The starting design was a nanobody, a single antibody domain of 122 residues, aimed at an immunity protein from Stenotrophomonas that contains an Imm33 domain. No laboratory measurements lie behind what follows: structures and binding effects alike are computer predictions, and whether any of these designs really binds is unknown. Residues are numbered sequentially along each chain.

Target sequence: MAQQAEVCKRYGAEIDMPEAESKLGLTPSAACGVLPIHGLRHLPRGDASGWYVWSGDYSEDPDFFEPLHVNHALSSAMVFARYLALPPGWRFLIGADGYEDVWYDASLLATE

Starting design: QVQLQESGGGSVQPGGSLTLSCAASGYTDSTYREGWFRQAPGKENEGVAAILTDTGQITYADSVKGRFTISRDNAKDTVYLRMNSLKPEDTAIYYCASLKLGPNPPDEKFYWGQGTQVTVSS

The model seated the starting design on a face of the target built largely from strands, with loops and a short helix at its margin. In CDR1, the binder's Arg33 formed a salt bridge with the target's Asp101 and lay against Trp103. In CDR2, Thr59 hydrogen-bonded to Asp101 and touched Tyr99, Leu52 covered Trp103, and the side chain of Gln57 hydrogen-bonded to the backbone of Val102. CDR3 supplied the rest. Pro105 sat among the target's Leu40, Tyr52, Trp54 and Phe65; Pro106 met Tyr58; Phe110 met His38 and Leu93; and Glu108 paired its negative charge with Arg91. The backbone of Gly102 hydrogen-bonded to Arg91, and that of Pro103 to His42. In the framework, Glu46 lay close to the target's Asp97, which carries the same charge.

The first design combined T59Y in CDR2 with N104L in CDR3. The outcome of the pair for engagement of the target was, by prediction, a large loss, so the starting design remained the current lead. Thr59 had held Asp101 and Tyr99, while Asn104 had only grazed His42. For the new side chains the model offered no dependable placement, so the contacts cannot explain the result or divide the blame. The much greater size of tyrosine may have been a difficulty.

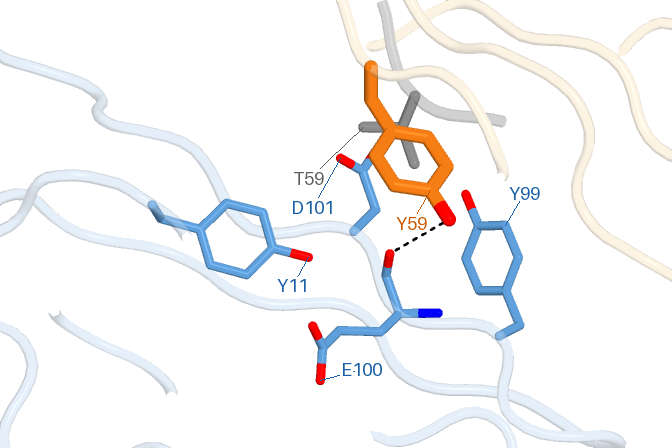
Close-up of T59Y, with the old side chain in gray, the new one in orange and the target's residues, including Tyr99 and Asp101, in blue. The close-ups each come from a single predicted structure, whose polar contacts are dashed; the text follows the consensus of the predictions, so the two can differ.

The next design carried the CDR3 replacement P106S. Judged against the current lead, its predicted binding was far better, and it became the new lead. Pro106 had rested on the target's Tyr58, and Ser106 did the same. The recorded contact therefore does not account for so large a predicted gain.

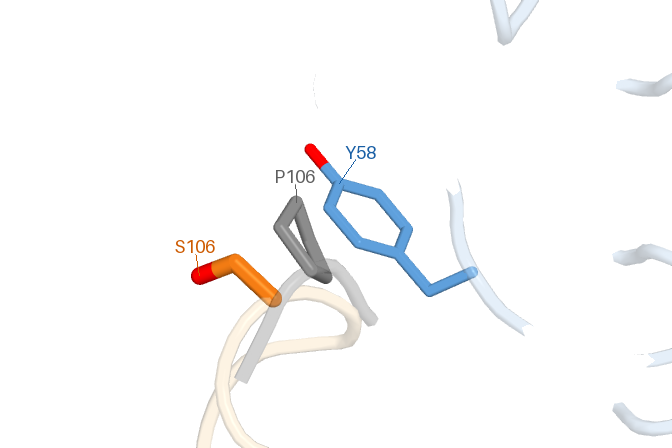
Close-up of P106S beside the target's Tyr58.

F110M followed, near the end of CDR3. The predicted outcome was a gain of affinity, and the replacement was kept. Phe110 had lain firmly against the target's His38 and Leu93; Met110 touched both more lightly, along with Asp57. Methionine is still nonpolar, which suits Leu93, but the lighter contact does not explain why it should have been preferred to phenylalanine.

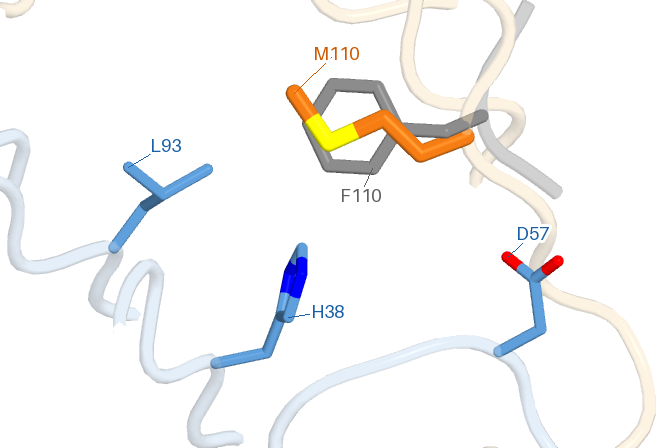
Close-up of F110M with the target's His38, Asp57 and Leu93.

Another design joined A50S in CDR2 to E108Q in CDR3. The outcome for engagement of the target was a predicted improvement, and both replacements entered the current lead. Ala50 had made only slight contact with Tyr99 and Asp101, whereas Ser50 hydrogen-bonded to both. Glu108 had formed a salt bridge with Arg91; Gln108 gave up the charge, hydrogen-bonded to Arg91 and His38, and stayed against Trp54. Arg33 also came to lie against Asp101, while Ala61 left Tyr99. The new polar contacts plausibly helped, but the pair was never separated, so neither replacement can claim the gain.

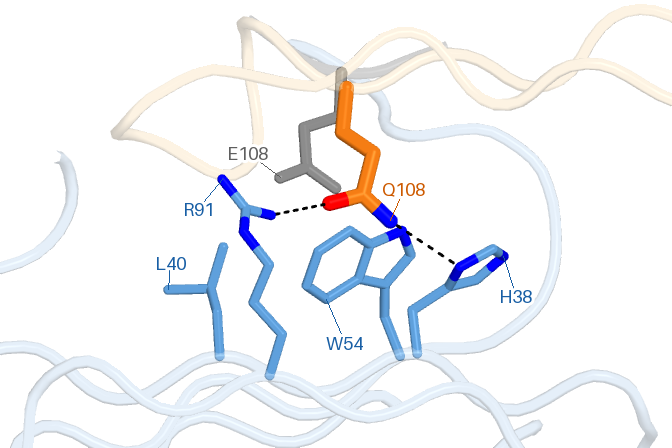
Close-up of E108Q with the target's His38, Leu40, Trp54 and Arg91.

P103L and N104T were then tried together in CDR3. Judged against the current lead, the pair's predicted binding was worse, and the lead stood. Leu103 kept the backbone hydrogen bond to His42 and added contacts with the target's Ser107, Leu108 and Thr111. Thr104, like Asn104 before it, made only light contact, though it no longer reached Thr111. Meanwhile the neighboring Pro105 lost its hold on Leu40. That loss may have mattered more than the contacts gained at the edge.

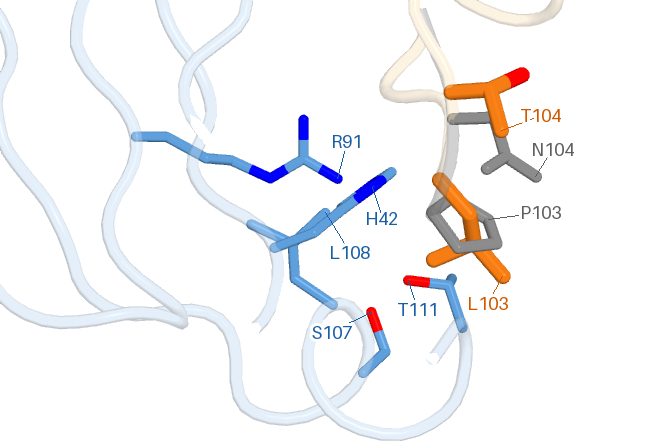
Close-up of P103L and N104T, with the target's His42, Arg91, Ser107, Leu108 and Thr111.

T59S was a single replacement in CDR2. Its predicted outcome was no clear change in affinity, and the current lead was retained. Thr59 had both hydrogen-bonded to Asp101 and rested against Asp101 and Tyr99. Ser59 kept the hydrogen bond but not the packing, and at a distance Met110 lost its contact with Leu93. Serine shares threonine's hydroxyl group and lacks only its methyl, which probably explains why so little changed.

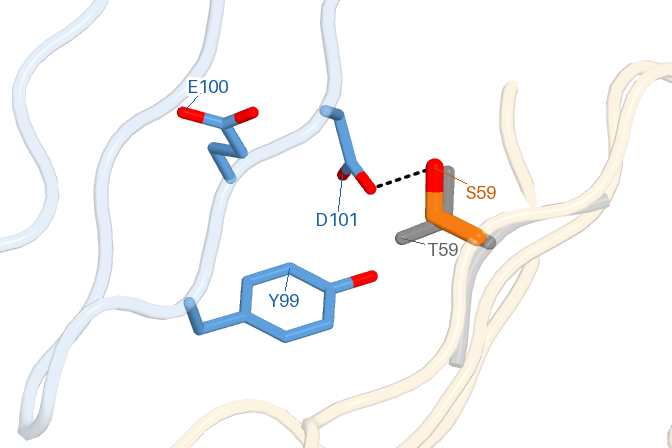
Close-up of T59S with the target's Tyr99, Glu100 and Asp101.

N104S tested the tip of CDR3. The outcome for engagement of the target was, as predicted, about neutral, and the current lead was unchanged. Asn104 had touched the target's Leu40, His42 and Thr111 only lightly; Ser104 still grazed the first two. With so little contact at stake, a small polar side chain could probably replace another at little cost.

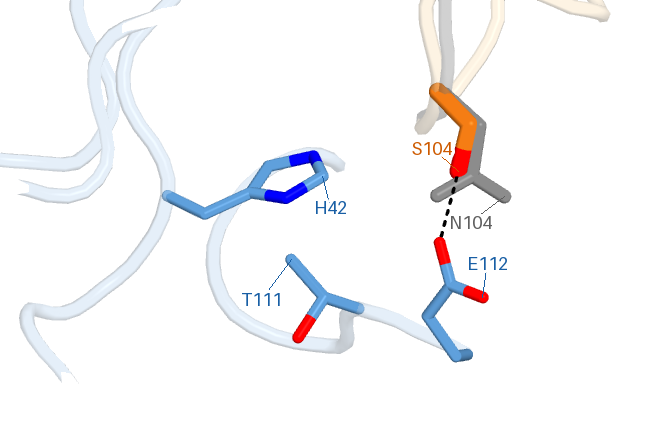
Close-up of N104S with the target's His42, Thr111 and Glu112.

S106K and Q108A came next, again as a pair in CDR3. Judged against the current lead, their predicted binding was worse, and neither was adopted. Lys106 still lay against Tyr58, as Ser106 had. Ala108 kept contact with Trp54 but lost the hydrogen bonds Gln108 had made to His38 and Arg91, since alanine has no polar group to offer. That loss is a likely contributor, though the pair cannot show how much the lysine added.

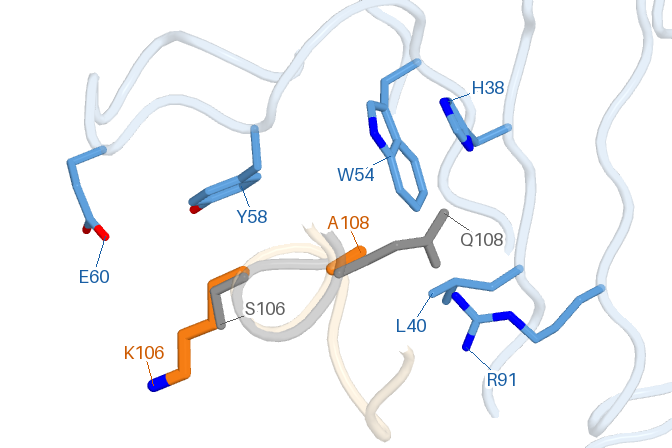
Close-up of S106K and Q108A, with target residues including His38, Trp54, Tyr58 and Arg91.

L101V and S106G formed the following CDR3 design. The predicted outcome was no clear change in affinity, and the lead stayed as it was. Val101 covered the target's Arg91 and Trp103 just as Leu101 had, while Gly106 touched Tyr58 more lightly than Ser106. Nearby, Leu99 let go of His38 and Pro103 gained Ser107. Valine is smaller than leucine but equally nonpolar, which fits the preserved contacts.

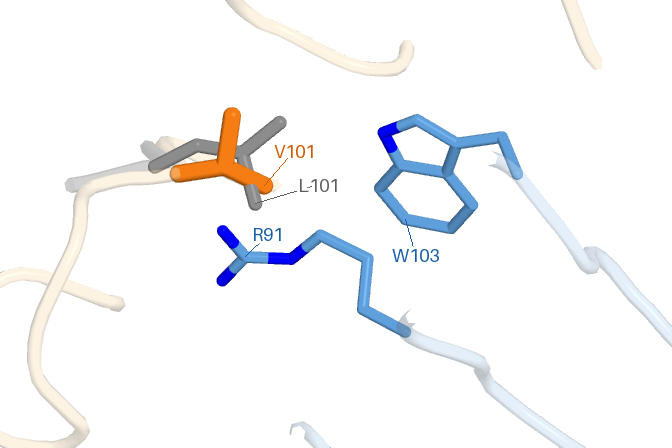
Close-up of L101V with the target's Arg91 and Trp103.

L101F placed an aromatic ring at the same position. The outcome for engagement of the target was again predicted to be roughly neutral, and the current lead was kept. Phe101 held Arg91 and Trp103 and also reached Asp105. Leu99 moved from His38 to Trp103, and Pro103 met Ser107. The larger nonpolar side chain was apparently accommodated, but its extra contact brought no clear predicted benefit.

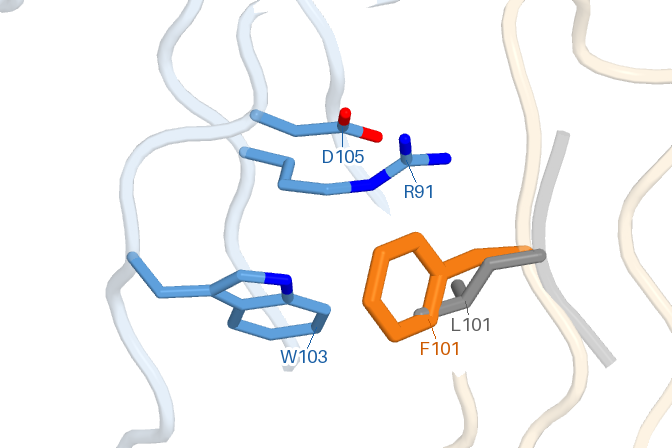
Close-up of L101F with the target's Arg91, Trp103 and Asp105.

G102D changed the neighboring CDR3 residue. Judged against the current lead, its predicted binding was far worse, and the replacement was dropped. Asp102 kept the backbone hydrogen bond to Arg91 that Gly102 had made. The losses lay around it: Pro105 came away from Trp54 and Tyr58, and Gln108 lost its hydrogen bond to His38. New contacts from Ala61 to Tyr99, Pro103 to Leu108 and Pro105 to His42 did not compensate. Glycine has no side chain, so the added bulk may have shifted the loop.

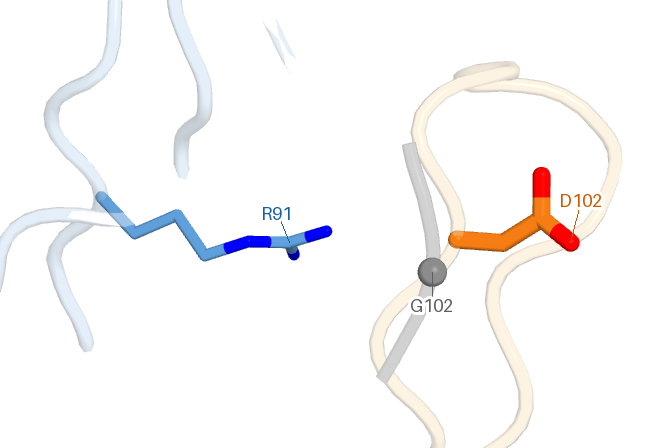
Close-up of G102D with the target's Arg91.

R33A removed the long, charged side chain from CDR1. The predicted outcome was a large loss of affinity, and the current lead held. Arg33 had formed a salt bridge with Asp101 and lain against both Asp101 and Trp103. The model gave no trustworthy placement for Ala33, but alanine carries no charge to answer Asp101, which is a probable reason for the loss.

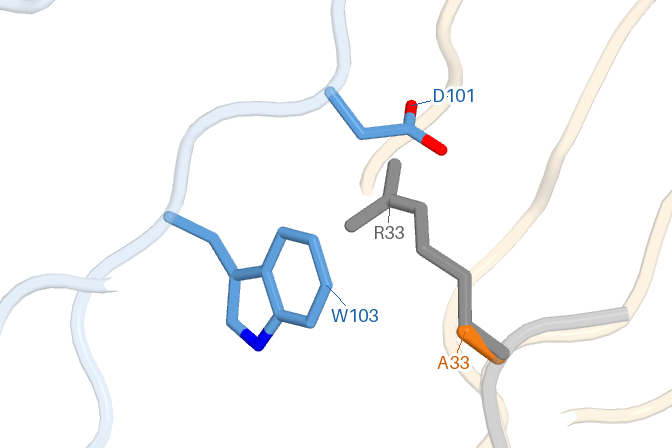
Close-up of R33A with the target's Asp101 and Trp103.

Q57K put a positive charge in CDR2. The outcome for engagement of the target was a predicted loss, so Gln57 was retained. In the current lead it had only brushed Val102 and Trp103. Lys57 formed a salt bridge with Asp101, hydrogen-bonded to the backbone of Val102 and rested on Trp103. Arg33 gained contacts with Leu93 and Tyr99, and Ala61 with Tyr99, while Ser50 lost its hydrogen bond to Tyr99. On contacts alone this looks richer; perhaps a second positive charge was redundant where Arg33 already served Asp101.

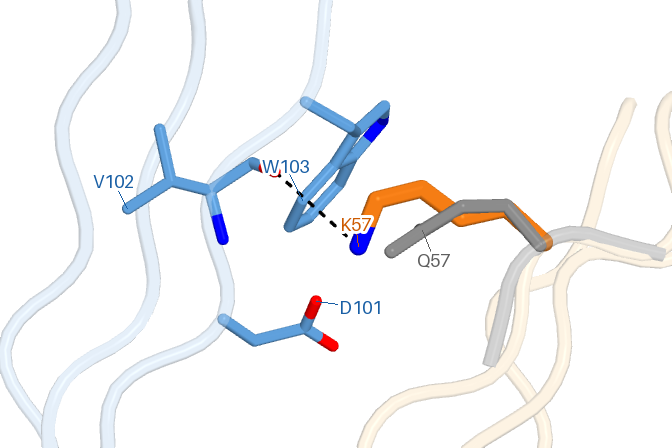
Close-up of Q57K with the target's Asp101, Val102 and Trp103.

P105E altered the CDR3 residue set among the target's aromatic side chains. Judged against the current lead, its predicted binding was far worse, and Pro105 was kept. Pro105 had touched Leu40, Tyr52, Trp54, Tyr58 and Phe65. Glu105 kept only Tyr52 and Phe65 and added a hydrogen bond to His42. The backbone bond from Pro103 to His42 and the bond from Gln108 to His38 both disappeared. A negative charge is probably poorly suited to so nonpolar a setting.

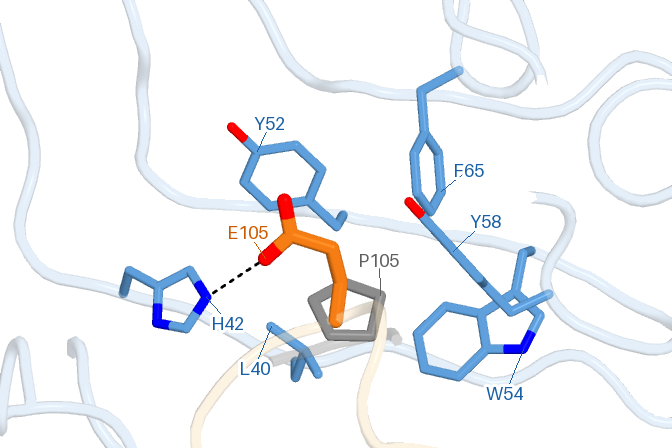
Close-up of P105E with target residues including Leu40, His42, Trp54 and Tyr58.

R33G was then combined with N104I. The predicted outcome was a large loss of affinity, and neither replacement was taken up. Gly33 made no lasting contact with the target, so the salt bridge to Asp101 was gone. Ile104 settled against Thr111, and Ser63 gained a hydrogen bond to Asp97, but Leu99 lost His38 and Met110 lost Leu93. The missing charge at position 33 is a likely cause, as it was for alanine, although the share due to isoleucine is unknown.

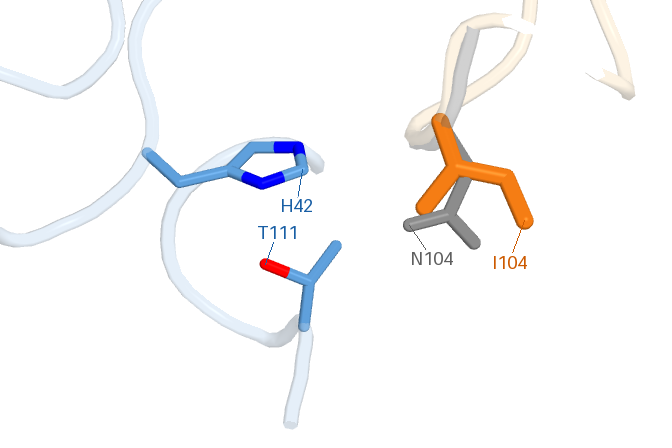
Close-up of N104I with the target's His42 and Thr111.

P105L and Q108E were also tried as a pair. The outcome for engagement of the target was a large predicted loss, and the current lead remained. Leu105 kept Leu40, Tyr52 and Tyr58 and gained His42, but lost Trp54 and Phe65. Glu108 regained a salt bridge with Arg91 at the price of the hydrogen bond to His38. Ser106 also left Tyr58, and Met110 left Leu93. The contacts cannot say which replacement did more harm.

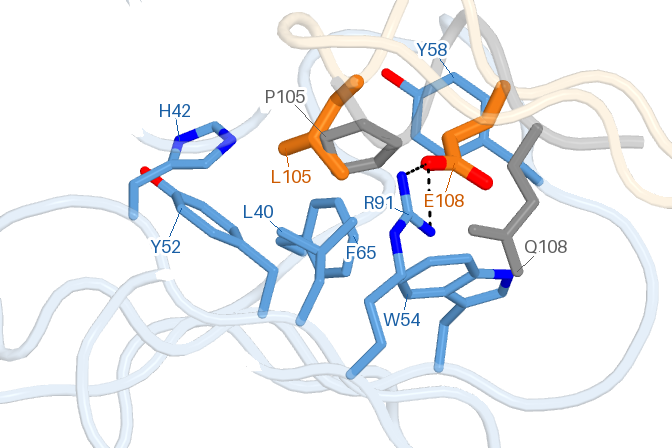
Close-up of P105L and Q108E, with target residues including Trp54, Phe65 and Arg91.

G102L returned to the glycine of CDR3. Judged against the current lead, its predicted binding was far worse, and Gly102 stayed. Leu102 preserved the backbone hydrogen bond to Arg91, yet Pro105 again lost Trp54 and Tyr58, and Arg33 no longer lay against Asp101. As with aspartate, added bulk is the simplest explanation.

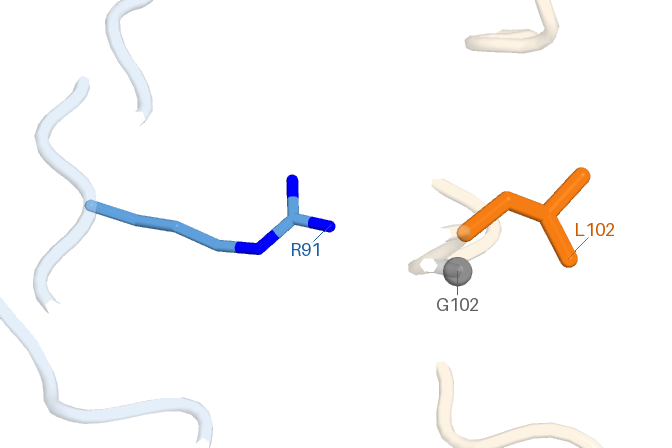
Close-up of G102L with the target's Arg91.

The best design overall was therefore the lead carrying P106S, F110M, A50S and E108Q. It was predicted to bind far better than the starting design, and its modelled interface was a confident one.

Final design: QVQLQESGGGSVQPGGSLTLSCAASGYTDSTYREGWFRQAPGKENEGVASILTDTGQITYADSVKGRFTISRDNAKDTVYLRMNSLKPEDTAIYYCASLKLGPNPSDQKMYWGQGTQVTVSS

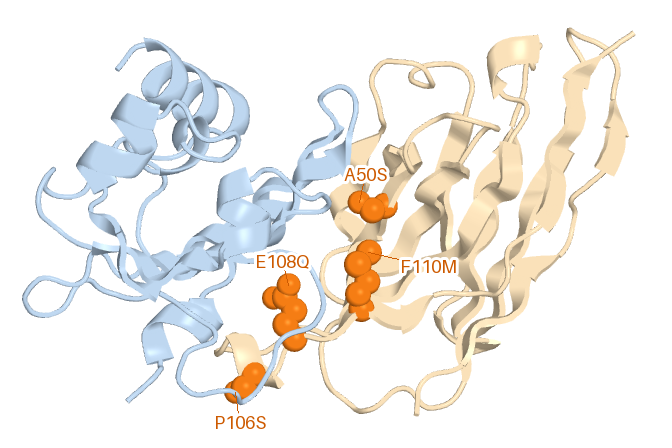
The whole final complex, with the target in pale blue, the binder in pale orange and the side chains that differ from the start as orange spheres.

What the predictions favor on this target is a positive charge for Asp101, a nonpolar residue for the aromatic cluster, and room in the loop between them. Arg33 should stay, since both designs that lost it fared far worse. Position 59 wants a small side chain with a hydroxyl, threonine or serine; tyrosine failed there, though only in company with N104L. Position 101 accepts nonpolar side chains of several sizes against Arg91 and Trp103. Position 102 favors glycine, and bulk there is best avoided. Pro105 suits Leu40, Tyr52, Trp54, Tyr58 and Phe65, where a charged glutamate does not; the case against leucine is clouded by its partner. Serine is favored over proline at 106, and methionine over phenylalanine at 110, for reasons the contacts leave open. Ser50 and Gln108 are favored together, as polar partners for Tyr99 and Asp101 and for His38 and Arg91. Position 104 tolerates serine and seems to matter less. Above all, extra contacts are not a reliable guide: Q57K gained a salt bridge and was still predicted to bind worse.